# Substitutions in a minibinder against GDP-mannose pyrophosphatase

The target was a bacterial GDP-mannose pyrophosphatase.

Target sequence: MKNLTWKTRSQKYLLQDEWIRVRADVCEMPNGQIVEPYYTLEYPNWANVTAITPDLEIVLVRQYRHSYGEAILELPGGGIDAGEPAMKGAQRELLEETGYASETWEELAQVSPNPANHNNLSFTFLCLNAHKVAEQHLDESEDLEVVLMPLAEVQQLMRDNKIVQAMHVTSLFYVFERLKQLDIL

Starting binder sequence: SPEDLSPEEREYWRKIMERQAKNFRLVQGAKGASEEEILERVYEVLMKNAETPEERALVDEIMRRLRQ

A model of the two together, with the target as the first chain:
Amino acid sequence: MKNLTWKTRSQKYLLQDEWIRVRADVCEMPNGQIVEPYYTLEYPNWANVTAITPDLEIVLVRQYRHSYGEAILELPGGGIDAGEPAMKGAQRELLEETGYASETWEELAQVSPNPANHNNLSFTFLCLNAHKVAEQHLDESEDLEVVLMPLAEVQQLMRDNKIVQAMHVTSLFYVFERLKQLDIL
Amino acid sequence: SPEDLSPEEREYWRKIMERQAKNFRLVQGAKGASEEEILERVYEVLMKNAETPEERALVDEIMRRLRQ
């Protein structure tokens, strides 16, 4: 197997604040060729959760995404804090965004959002027997709506290409396969 | 509010409700529920999610088919 790994010669941050970290690397390929600049977007790891109630409804959120220009349906989730286990991050985000919780959790997958220019992973969780234990608790800069949707309707939205967030499309396919294994589908 | 569903919208909702009933049959049947118990649970959940008179009428139609 050929060694395809590049050597990092140097790195320079072009943008570095609370919200965005962009760096430009100078890289050396195995054959000695220099690639510059190579841009990397740095993010914390992300998590999302498909939370399913005893009535077989999925807990979704609807949120305006400025860069996309529309309000869209999404899974609850967000960034994992430094030093925080991914499942704890997902549980925290589910509770904060929706008020839902459960004792039954499973990690299904970890995927790169885009390995060409992202350095992080997105964690996919399944949560069964989800129930509301609190009211929504959002930051001042957040405004989102909780939507309970029958599992069958989410299945149809997926068939009809109506879920647009790529990480959530990926997560929902992992979830549907797992639900078949559990005899829920 | 009472709004008419187009034929396409009615077929869309019918398909979703029938699929949800199938999902419930899988889960409740695996727990050993009787057919009567399953159908009562299906009715409750479908009706909970029916927001308009037309959607509620569609639930009744689906239940009649499932009871056959």

All structures and effects described here were predicted by computation and remain unverified by experiment.

## 1. Val45Arg

Val45, in the binder's second helix, rested against target Asp55. The predicted affinity conferred by Val45Arg trailed that of the starting design, which remained the running best. The variant could not be placed reliably on the target. Arginine can pair with aspartate, but its long side chain may have fitted this site poorly.

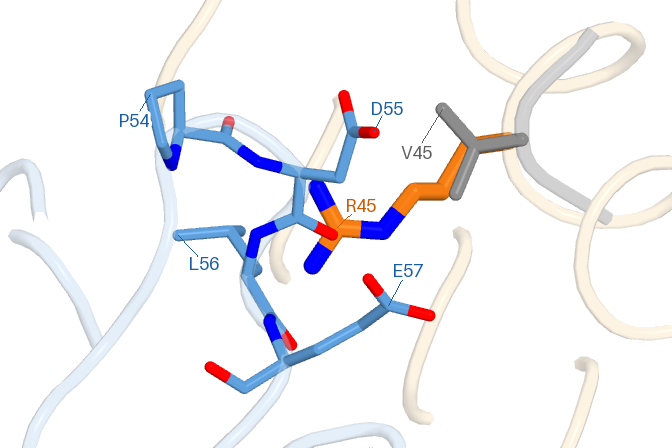
Val45Arg laid onto the earlier pose, with the old side chain gray, the new one orange and target Pro54, Asp55, Leu56 and Glu57 blue. Here and below, any dashes link polar atoms that lie close in one sampled model; the text goes by what most predictions agree on, which may be fewer bonds.

## 2. Tyr12Pro

Tyr12, in the binder's first helix, lay against target Gln156. For the Tyr12Pro variant, computed affinity fell relative to the running best. No dependable binding arrangement emerged. Proline removed the aromatic ring and, lacking a backbone amide hydrogen, probably disturbed the helix as well.

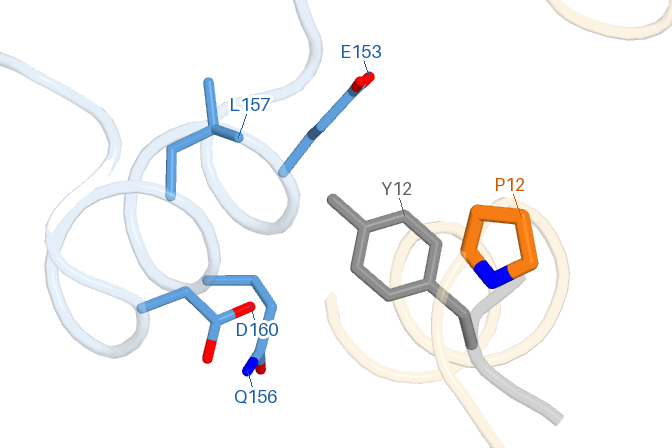
Tyr12Pro superimposed on the earlier pose, near target Glu153 and Gln156.

## 3. Arg19Pro

Binder Arg19, in the first helix, touched target Ala152 and Gln155, close to the like charge of target Arg159. Arg19Pro was predicted to render the binder less potent at binding than the running best. Its placement was uncertain, but a proline in mid-helix likely cost more than any relief from charge repulsion could repay.

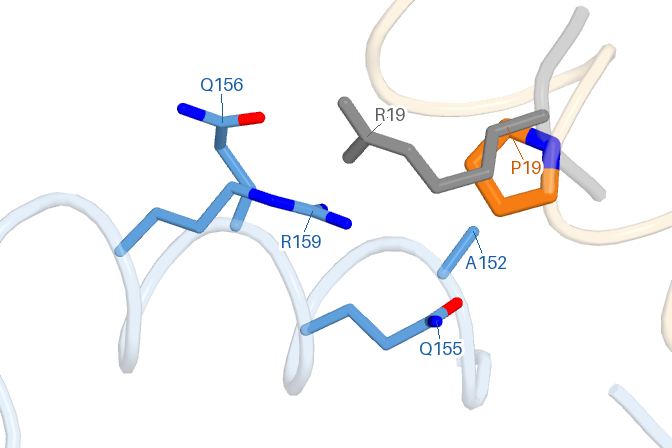
Arg19Pro laid onto the earlier pose, beside target Ala152, Gln155 and Arg159.

## 4. Val45Ala

Here Val45Ala was examined, shortening the binder side chain that met target Asp55. Modelled binding was diminished by it. No trustworthy complex was obtained, although alanine may simply have been too small to fill the space valine occupied.

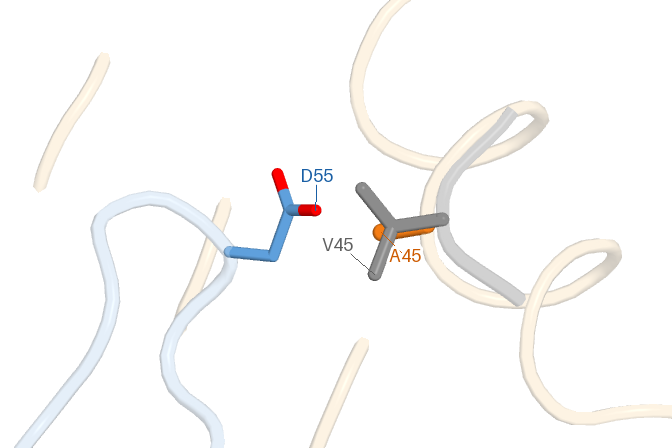
Val45Ala superimposed on the earlier pose, next to target Asp55.

## 5. Leu26Lys

Leu26, late in the binder's first helix, contacted target Leu185. The predicted affinity conferred by Leu26Lys exceeded that of the running best. Lysine kept that contact, reached target Asp183 and hydrogen-bonded to the Leu185 backbone. Its hydrocarbon stem probably stood in for leucine while its amino group suited the polar groups nearby. The substitution was carried forward.

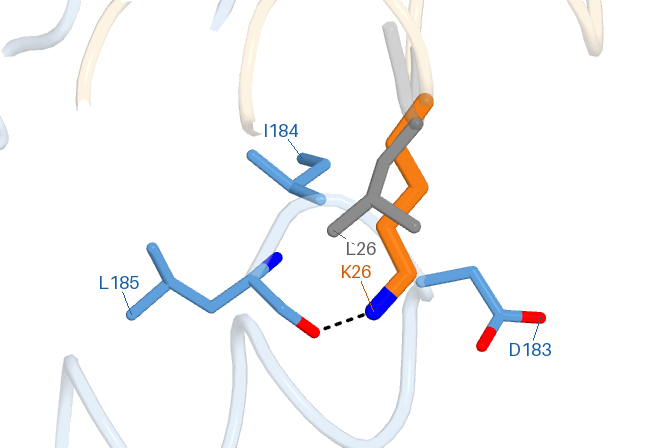
Leu26Lys with target Asp183, Ile184 and Leu185.

## 6. Lys48Arg

Lys48, in the binder's second helix, formed salt bridges with target Asp55 and Glu57. For the Lys48Arg variant, expected affinity fell relative to the running best. Arginine made the same salt bridges, so the contacts did not explain the decline. Lysine was retained.

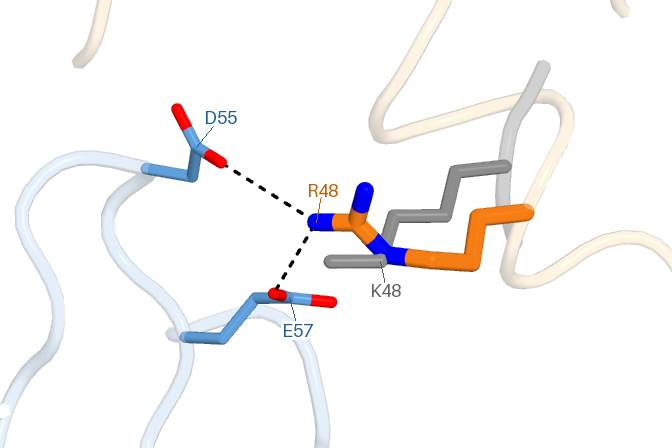
Lys48Arg with target Asp55 and Glu57.

## 7. Arg41Leu

Binder Arg41, in the second helix, formed a salt bridge with target Asp55. Arg41Leu was predicted to leave the binder far less potent at binding than the running best. The variant had no well-defined position on the target. Leucine cannot pair with a carboxylate, which suggested that the salt bridge was an important anchor.

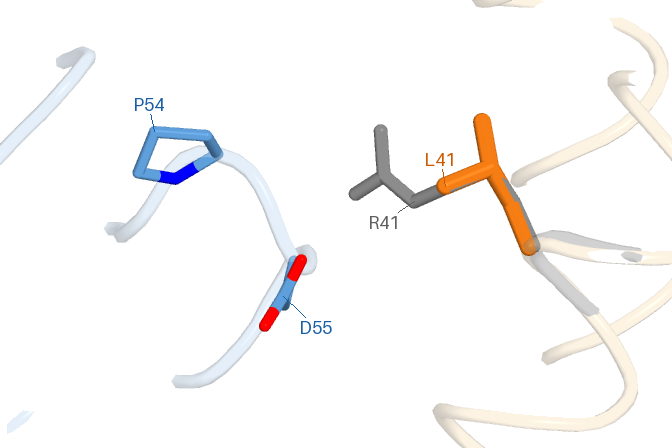
Arg41Leu laid onto the earlier pose, near target Pro54 and Asp55.

## 8. Arg19Leu

In the running best, Arg19 touched target Ala152, hydrogen-bonded to target Gln156 and still lay near target Arg159. When Arg19Leu was examined, computed binding was enhanced. Leucine settled against target Ala152 and Gln155, probably easing repulsion while supplying a nonpolar side chain well suited to a helix.

Elsewhere, binder Tyr12 gained packing and a hydrogen bond with target Glu153, and binder Val45 reached target Glu57. Binder Trp13 lost its contact with Glu153, and binder Lys48 its salt bridge to target Asp55. Arg19Leu joined Leu26Lys in the running best.

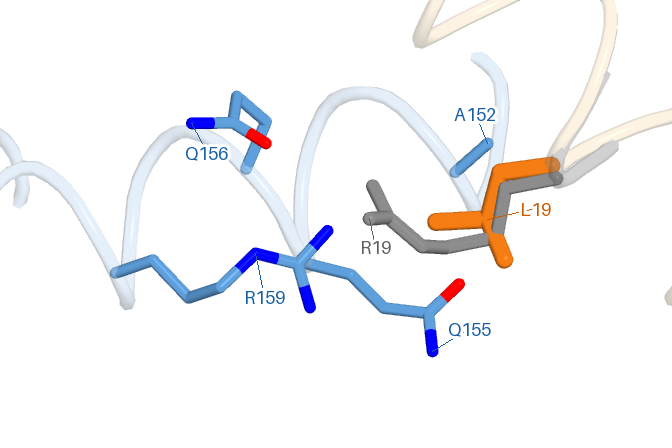
Arg19Leu with target Ala152, Gln155, Gln156 and Arg159.

## 9. Val27Ile

Val27, in the binder's first helix, leaned on target Ile184. The modelled affinity conferred by Val27Ile trailed that of the running best. Isoleucine kept that contact and also reached target Leu56, so the contacts offered no clear reason for the loss.

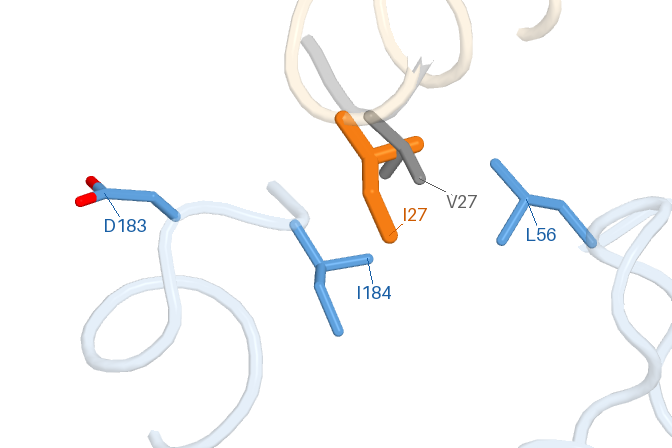
Val27Ile with target Leu56, Asp183 and Ile184.

## 10. Lys48Arg

Lys48Arg was tried again, now that binder Lys48 paired only with target Glu57. For this variant, predicted affinity fell relative to the running best. Arginine bridged to both Asp55 and Glu57 of the target, so regaining a salt bridge was not enough. The bulkier guanidinium group may have carried a cost that the contacts did not reveal.

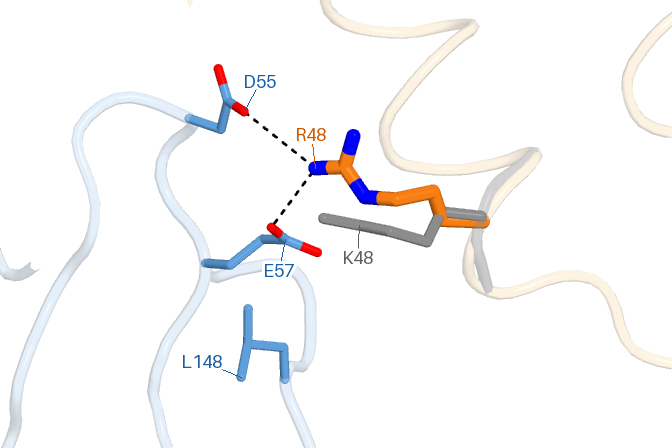
Lys48Arg with target Asp55, Glu57 and Leu148.

## 11. Gln20Ala

Binder Gln20, in the first helix, hydrogen-bonded to the target backbone at Leu56 and Ala152 and nestled against Pro150 and Ala152. Gln20Ala was expected to render the binder much less potent at binding than the running best. No reliable complex was found. Alanine's methyl group cannot form hydrogen bonds, so a link between separate stretches of the target was probably lost.

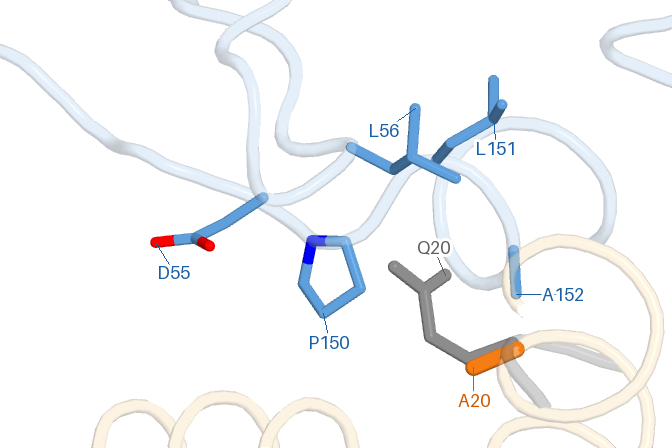
Gln20Ala superimposed on the earlier pose, among target Leu56, Pro150 and Ala152.

## 12. Val45Phe

Here Val45Phe was examined, at a binder position that now touched target Asp55, Glu57 and Pro150. Predicted binding was greatly diminished by it. Phenylalanine kept only the Asp55 contact. Binder Tyr12 lost its packing with target Glu153, and binder Leu19 and Asn23 lost their contacts with target Gln155, although binder Val27 reached target Leu56 and Lys48 regained its bridge to Asp55. Such scattered changes suggested that the large ring had shifted the whole binder.

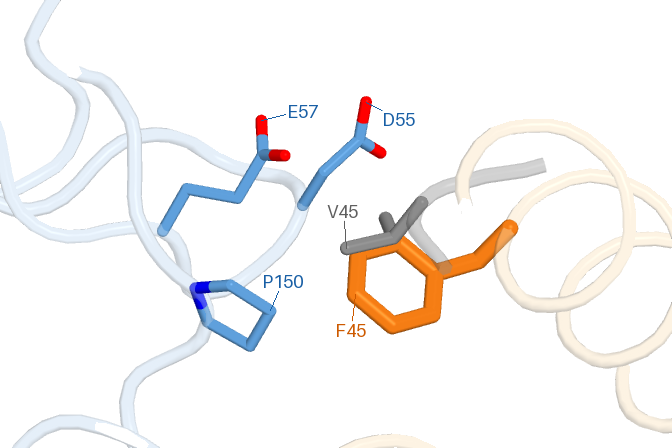
Val45Phe with target Asp55, Glu57 and Pro150.

## 13. Ile16Ser

Ile16, in the binder's first helix, covered Ala152, Glu153 and Gln156 on a target helix. The computed affinity conferred by Ile16Ser trailed far behind that of the running best. Serine only grazed those residues. Binder Tyr12 lost its hydrogen bond to Glu153, and binder Leu19 and Asn23 parted from target Gln155. Binder Met17 reached target Pro150 and binder Lys48 bridged to target Asp55, but these gains apparently could not replace isoleucine's nonpolar bulk.

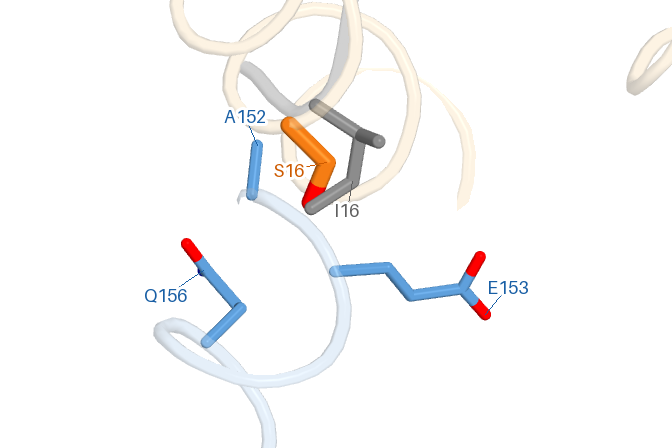
Ile16Ser with target Ala152, Glu153 and Gln156.

## 14. Asn49Arg

Asn49, in the binder's second helix, sat against target Pro150. For the Asn49Arg variant, modelled affinity rose relative to the running best. Arginine preserved that contact and added a salt bridge to target Glu153, likely because it had both the reach and the charge that asparagine lacked. This variant became the running best.

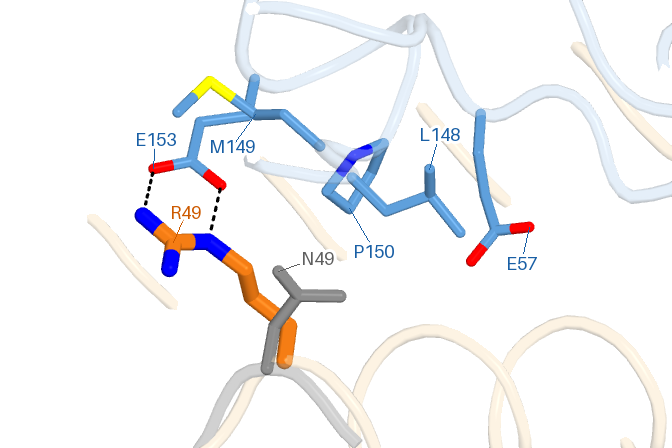
Asn49Arg with target Glu57, Pro150 and Glu153.

## 15. Phe24Gly

Binder Phe24, in the first helix, lay across target Asp55 and Leu56. Phe24Gly was predicted to make the binder far less potent at binding than the running best. Its binding geometry was left unresolved. Glycine removed the entire side chain and probably loosened the helix too.

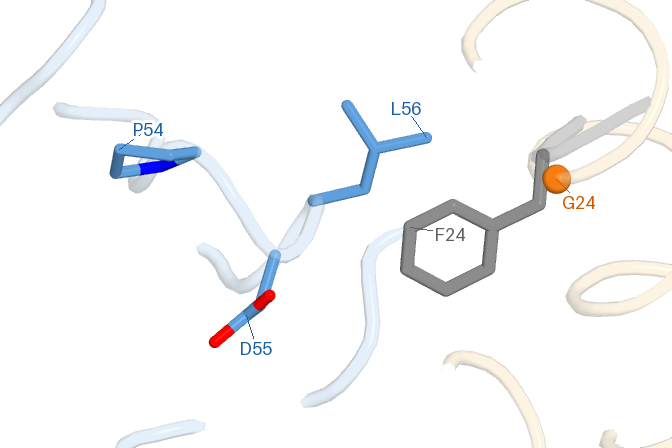
Phe24Gly laid onto the earlier pose, beside target Pro54, Asp55 and Leu56.

## 16. Leu19Lys

Here Leu19Lys was examined, replacing the binder leucine that met target Ala152 and Gln155. Computed binding was diminished by it. Lysine touched only Ala152, and binder Tyr12 lost its packing with target Glu153. Binder Gln20 gained a hydrogen bond to the backbone of target Leu151, and binder Arg49 reached target Met149. Returning a positive charge to the vicinity of target Arg159 plausibly outweighed these gains.

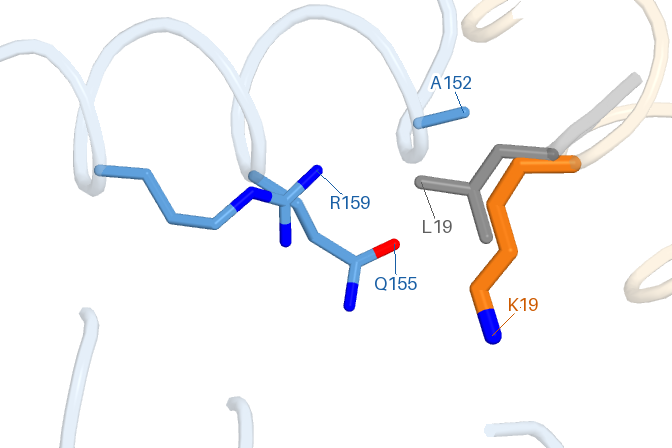
Leu19Lys with target Ala152, Gln155 and Arg159.

## The best design and what the target favored

The best design carried Arg19Leu + Leu26Lys + Asn49Arg. It had a confidently modelled interface and was predicted to bind far better than the starting design.

Final binder sequence: SPEDLSPEEREYWRKIMELQAKNFRKVQGAKGASEEEILERVYEVLMKRAETPEERALVDEIMRRLRQ

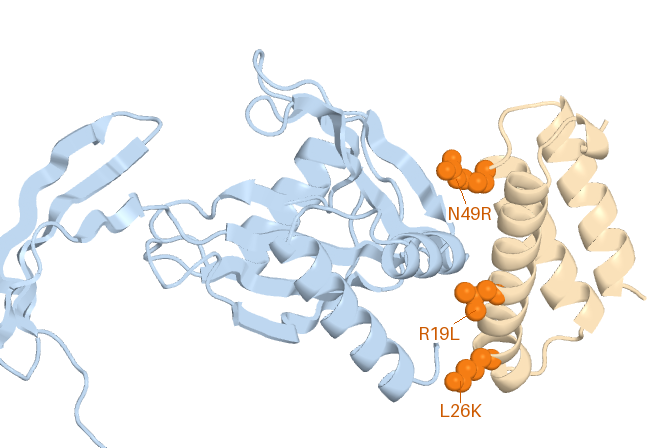
The whole final complex, with the target pale blue, the binder pale orange and the side chains that differ from the start as orange spheres.

The predictions favored an interface carried by binder positions 16, 20, 24 and 41. These called for nonpolar bulk at 16 against the target helix, glutamine at 20 to hydrogen-bond to the target backbone, an aromatic ring at 24 over target Asp55 and Leu56, and arginine at 41 to pair with Asp55. Position 45 did better with valine than with the smaller or larger residues tried.

Around this core, the preferred charge depended on location. Lysine at 26 and arginine at 49 suited the surroundings of target Asp183 and Glu153, respectively, whereas neutral leucine at 19 suited those of target Arg159. The predictions argued against positive charge at 19, proline within the first helix and trimming the core side chains. They also disfavored the conservative substitutions Val27Ile and Lys48Arg, even where these added contacts.